# Mutating a minibinder against a lipoyl-binding domain protein

The target is a lipoyl-binding domain-containing protein from Bacillota, and the sequence used here may be just one domain of it.

Target sequence: MSFVRFSIRPLLRRYGRKEISKMKTEVKVPLFAEGATKIKINQWLFEVGDKVKAGENLVEATTDKISIHIEAPTSGVLVKKLVEEDDTVLIDQVIAIIADEKED

Starting minibinder, 81 residues: GPALPAEFVRLVKRALNRYRRYLARNGLPPGPFAPLFALSDRKLRAFAQQEPRAFLDQVRALRRDPLYRAFLREDPRAFFQ

The site on the target includes the stretch from Asn42 to Glu47, along with Asp50 to Lys53, Glu56, Glu85 and Asp86, spread over strands and loops. All structures and binding outcomes here are computed predictions, not measurements. Every mutation is in the binder, and each mutant is compared with the parent sequence, meaning the best design so far.

## Arg21Ile

Arg21, in helix 1, hydrogen-bonds to the backbone of target Leu45, rests against target Phe46 and forms a salt bridge with target Asp50. Is predicted binding up, down or flat after Arg21Ile?

Up, by a lot. Ile21 nestles against target Leu45 and Phe46, the binder shifts, and its Arg77 gains a hydrogen bond to the backbone of target Gly49. This greasy patch probably suits a compact hydrophobic side chain. The mutation is carried forward.

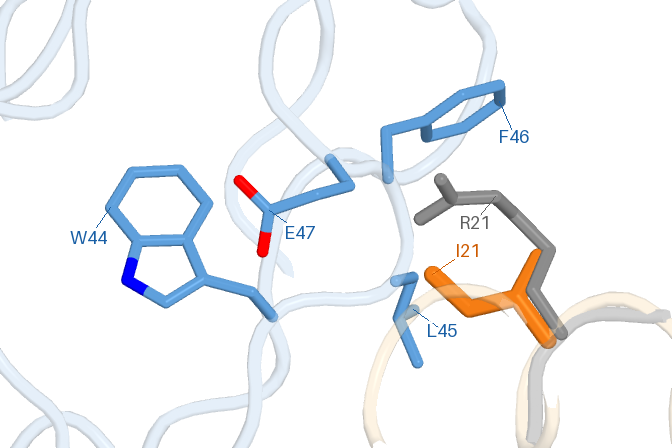
Arg21Ile, with the old side chain gray, the new one orange, and target Trp44, Leu45, Phe46 and Glu47 blue. Each close-up shows one of several predicted models, with close polar atoms joined by dashes; the description keeps to bonds found in a majority of the models.

## Lys13Asp and Arg42Gln

Lys13, in helix 1, forms a salt bridge with target Glu85, while Arg42, in helix 3, grazes target Glu85 and Asp86. Which is predicted to bind more tightly, the Lys13Asp/Arg42Gln mutant or the parent sequence?

The parent, by far. The mutant cannot be placed reliably on the target. Removing positive charges and adding a negative one near acidic residues may explain this, though neither mutation can be singled out.

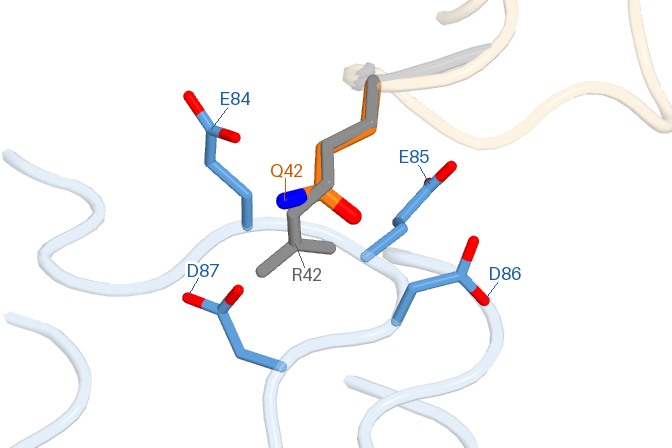
Arg42Gln with target Glu84, Glu85, Asp86 and Asp87.

## Phe37Trp

Phe37, in helix 2, has only marginal contact with target Gln43. Is the Phe37Trp mutant expected to bind more tightly than the parent sequence?

No, predicted binding is much weaker, and no convincing complex emerges. So faint a contact does not explain the loss, but the larger ring might disturb the binder's own packing.

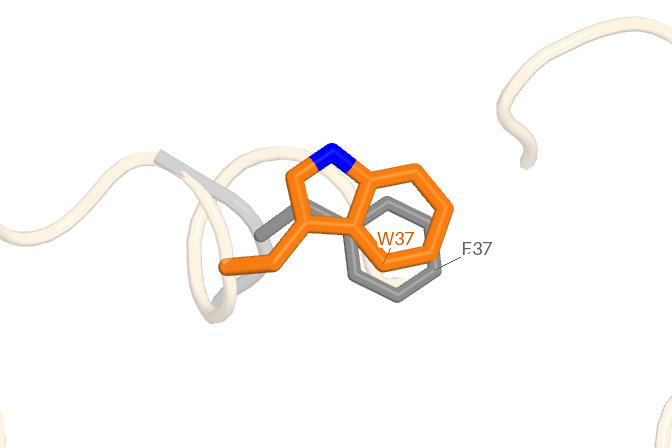
Phe37Trp, with no target residue near enough to draw.

## Lys43Phe

Lys43, in helix 3, brushes target Asp86. Does Lys43Phe send modelled binding up or down, or leave it flat?

Sharply down, with the binder's position left uncertain. Lysine may offer this acidic region an attraction at a distance that a neutral ring cannot.

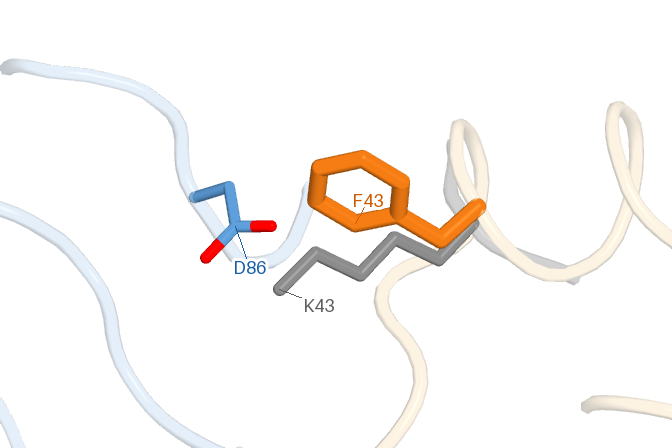
Lys43Phe with target Asp86.

## Arg20Lys

Arg20, in helix 1, lies against target Gln43 and hydrogen-bonds both to it and to the backbone of target Trp44. Between the Arg20Lys mutant and the parent sequence, which has the tighter predicted binding?

The parent, by a wide margin. The mutant has no dependable binding arrangement. Since lysine keeps the charge, arginine's reach and its flat, hydrogen-bonding guanidinium group are probably what matter.

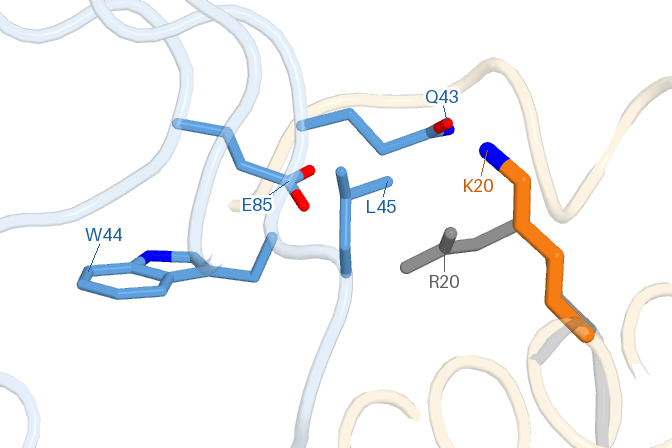
Arg20Lys with target Gln43, Trp44, Leu45 and Glu85.

## Arg45Leu and Arg77Asn

Arg45, in helix 3, forms a salt bridge with target Glu84. Arg77, in helix 5, forms one with target Asp50 and hydrogen-bonds to the backbone of target Gly49. Do Arg45Leu and Arg77Asn together tighten predicted binding?

No, they weaken it. Leu45 has no lasting target contact, and Asn77 only skims target Gly49. Binder Arg42 and Lys43 gain salt bridges to target Glu84 and Asp86, respectively, but these apparently fail to make up for the losses.

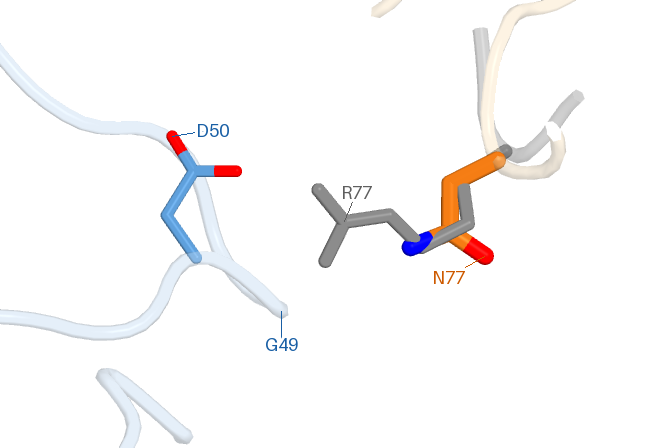
Arg77Asn with target Gly49 and Asp50.

## Arg77Ala

Arg77Ala changes only the helix 5 arginine that contacts target Gly49 and Asp50. Is computed binding up, down or flat?

Down. Ala77 makes no persistent contact with the target. This suggests that the long, positive side chain contributes in its own right.

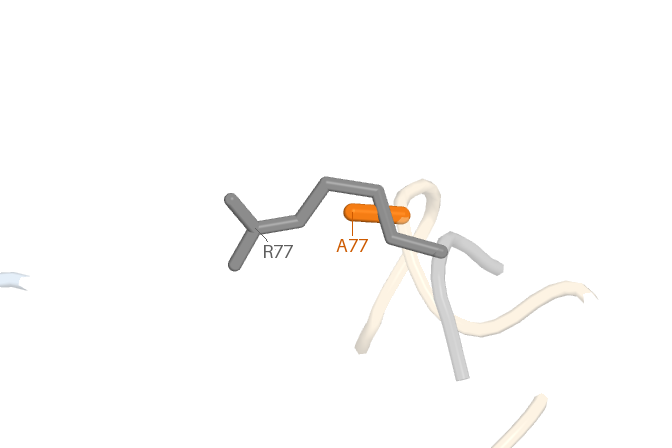
Arg77Ala, with no target residue within drawing range.

## Arg42Tyr

Arg42, in helix 3, sits at the fringe of target Glu85 and Asp86. Compare the Arg42Tyr mutant with the parent sequence: which is expected to hold the target more tightly?

The parent, by a long way. No trustworthy placement is found for the mutant. A bulky, uncharged ring is probably a poor partner for these carboxylates.

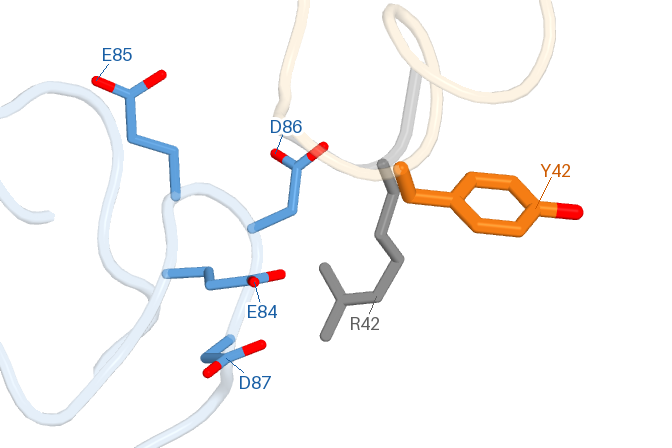
Arg42Tyr with target Glu84 to Asp87.

## Arg14Lys and Arg45Glu

Arg14, in helix 1, presses against target Glu47 and forms a salt bridge with it, while Arg45, in helix 3, pairs with target Glu84. Is the Arg14Lys/Arg45Glu mutant predicted to bind more tightly than the parent sequence?

No, far more weakly. Lys14 still touches target Glu47 but lacks the salt bridge, and Glu45 makes no stable contact, perhaps because target Glu84 repels it. New salt bridges from binder Arg42 and Lys43 to target Glu84 and Asp86 do not rescue the design.

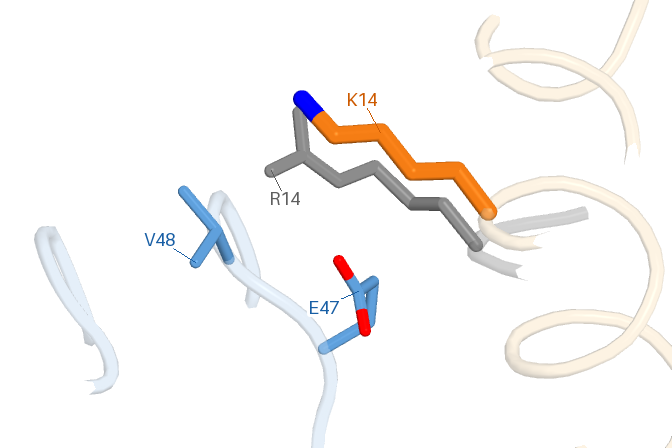
Arg14Lys in the double mutant, with target Glu47 and Val48.

## Arg14Lys

Now only Arg14, the helix 1 partner of target Glu47, changes. Does predicted binding rise, fall or hold after Arg14Lys?

It falls, though less than with the double mutant. Lys14 again keeps the packing without the salt bridge, and binder Lys43 pairs with target Asp86. Arginine seems better shaped to engage target Glu47, and the comparison suggests that Arg45Glu adds harm of its own.

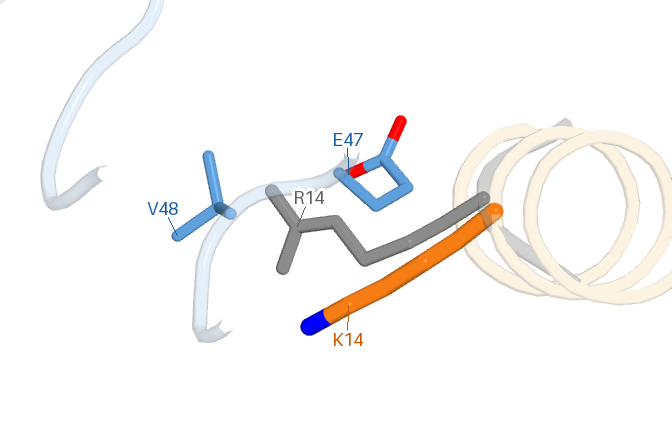
Arg14Lys alone, with target Glu47 and Val48.

## Arg42Lys

In helix 3, Arg42 still makes only glancing contact with target Glu85 and Asp86. Which has the stronger modelled binding, the Arg42Lys mutant or the parent sequence?

The mutant. Lys42 forms a salt bridge with target Asp86, lies against target Glu85 and hydrogen-bonds to that glutamate through its own backbone. Binder Ser40 also gains a hydrogen bond to target Glu85. Lysine likely fits its positive charge into this spot more easily, and the mutation joins Arg21Ile in the parent sequence.

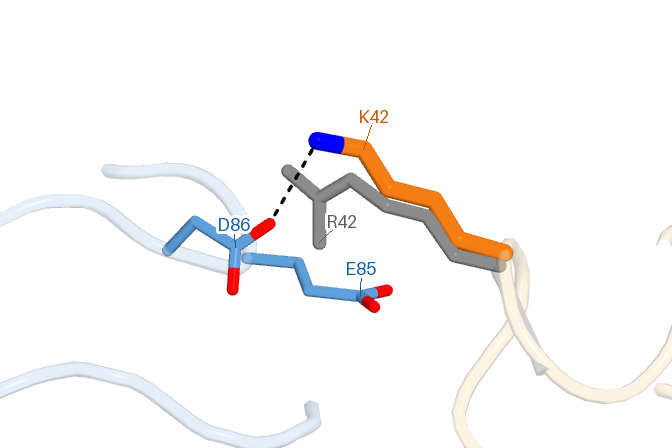
Arg42Lys with target Glu85 and Asp86.

## Arg25His

Arg25, in helix 1, hydrogen-bonds to the backbone of target Lys51 and forms a salt bridge with target Glu56, close to the like charge of target Lys53. Does Arg25His strengthen predicted binding?

No, it is weaker. His25 has no consistent target contact, and the binder shifts. Its Lys13 and Arg18 find new contacts, but Lys13 loses target Gln43 and binder Arg20 loses target Leu45. Histidine, short and mostly neutral, probably cannot anchor this part of the helix.

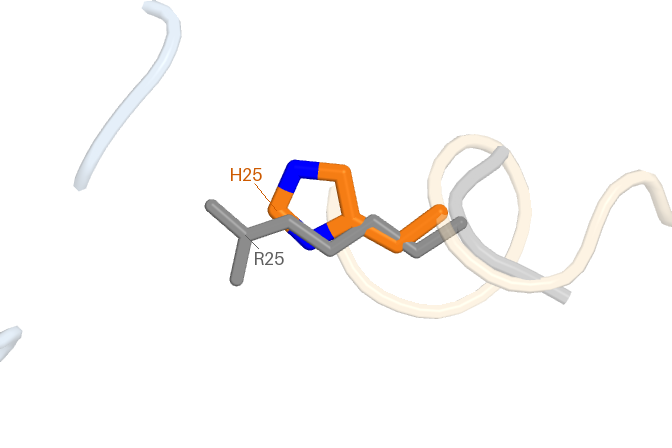
Arg25His, with no target residue close enough to show.

## Arg10Gln and Arg18Asp

In helix 1, Arg10 has no regular target partner, while Arg18 forms a salt bridge with target Asp50. Is expected binding up, down or flat after Arg10Gln and Arg18Asp?

Far down, with no well-defined complex. Repulsion between binder Asp18 and target Asp50 is plausible, but Arg10Gln may contribute too.

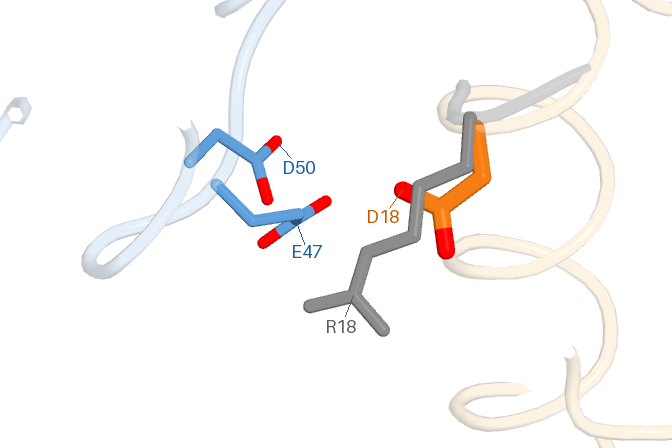
Arg18Asp with target Glu47 and Asp50.

## Asn17Leu

Asn17, in helix 1, hydrogen-bonds to target Glu47. Set beside each other, does the Asn17Leu mutant or the parent sequence show tighter computed binding?

The parent does. Leu17 meets target Leu45, but the hydrogen bond is gone. Binder Arg14 also stops packing against target Glu47, and binder Arg20 loses its hydrogen bond to the backbone of target Leu45. Asparagine may organize a polar network worth more than the hydrophobic contact.

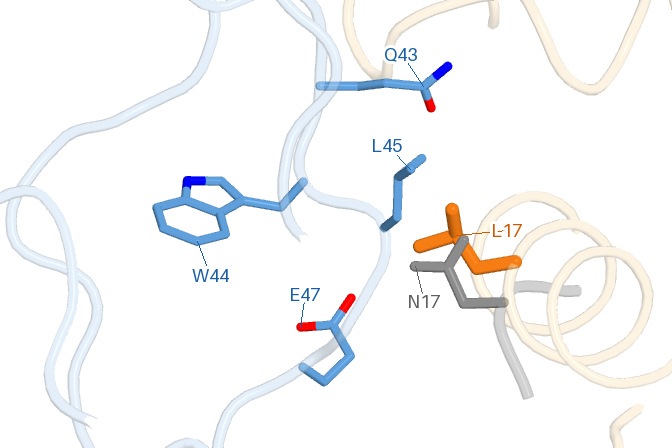
Asn17Leu with target Gln43, Trp44, Leu45 and Glu47.

## Leu39Phe and Pro76Ala

Leu39, in a loop, just reaches target Gln43, and Pro76, in helix 5, has no sustained target contact. Is the Leu39Phe/Pro76Ala mutant predicted to bind more tightly than the parent sequence?

Yes, and both mutations are kept. Neither position changes its target contacts, although binder Asn17 now rests against target Leu45 and binder Arg77 loses its salt bridge to target Asp50. The contacts do not clearly explain the gain, and neither mutation can take sole credit.

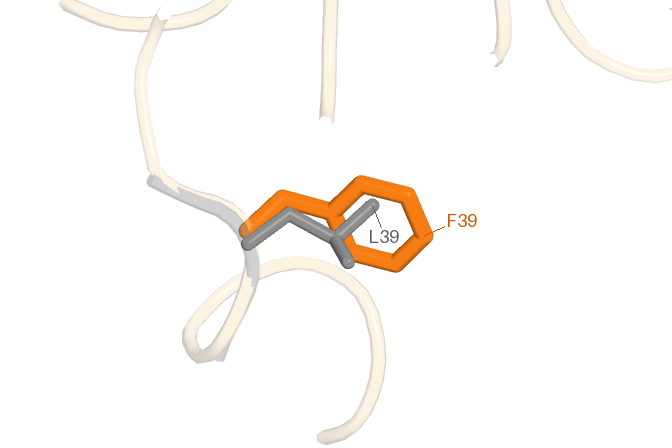
Leu39Phe, with no target residue near enough to appear.

## Ser40Val

Ser40, in the same loop, tucks against target Glu85 and hydrogen-bonds to it. Is modelled binding up, down or flat after Ser40Val?

Steeply down, and where the binder sits becomes unclear. Valine has no hydroxyl to offer the carboxylate, and its branching may crowd the loop.

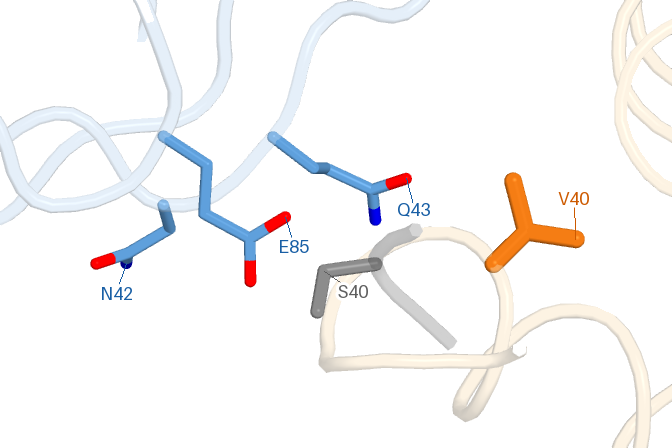
Ser40Val with target Asn42, Gln43 and Glu85.

## Arg18Phe and Phe37His

Arg18, in helix 1, pairs with target Asp50, and the backbone of Phe37, in helix 2, hydrogen-bonds to target Gln43. Which is predicted to bind more tightly, the Arg18Phe/Phe37His mutant or the parent sequence?

The parent, by a large margin. The mutant yields no credible bound structure. Phe18 cannot form a salt bridge, and His37 may alter the binder's packing, but their effects cannot be separated.

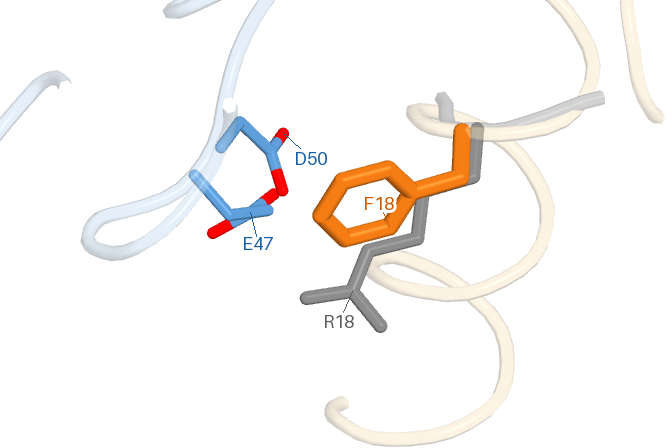
Arg18Phe with target Glu47 and Asp50.

## The design with Arg21Ile, Leu39Phe, Arg42Lys and Pro76Ala

The best design carries these four mutations. It is predicted to bind far better than the starting minibinder, and its interface is modelled with confidence.

Final sequence: GPALPAEFVRLVKRALNRYRIYLARNGLPPGPFAPLFAFSDKKLRAFAQQEPRAFLDQVRALRRDPLYRAFLREDARAFFQ

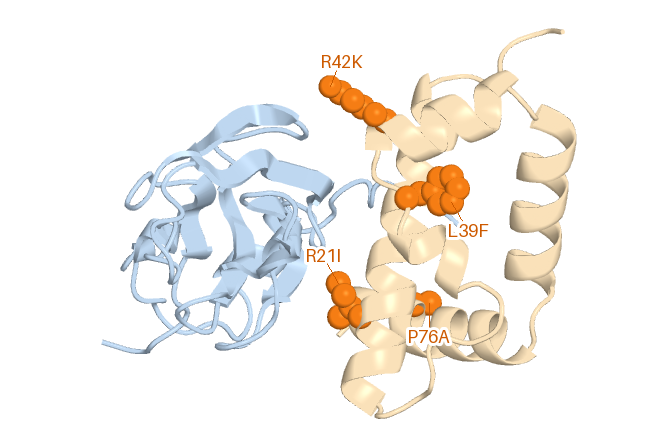
The final complex, with the target pale blue, the binder pale orange and the side chains that differ from the start as orange spheres.

## What this target wants from a binder

The predictions favor a hydrophobic contact set among positive and polar side chains. On binder helix 1, that means isoleucine at 21 against target Phe46, and asparagine at 17 hydrogen-bonding to target Glu47. Arginines at 14, 18, 20 and 25 meet target Glu47, Asp50, the Leu45 backbone and Glu56, respectively.

At target Glu85 and Asp86, the predictions favor a small hydrogen-bond donor at binder position 40 and lysine at 42. The binder backbone at 37 and 38 holds target Gln43. Binder Phe37, Lys43 and Arg77 appear worth keeping, while Phe39 and Ala76 are supported only as a pair.

The predictions disfavor new acidic side chains facing the target's carboxylates, aromatic rings at binder positions 42 and 43, and hydrophobic replacements at 17 and 40. They also warn against treating arginine and lysine as interchangeable: binder positions 14 and 20 fare better with arginine, and 42 with lysine.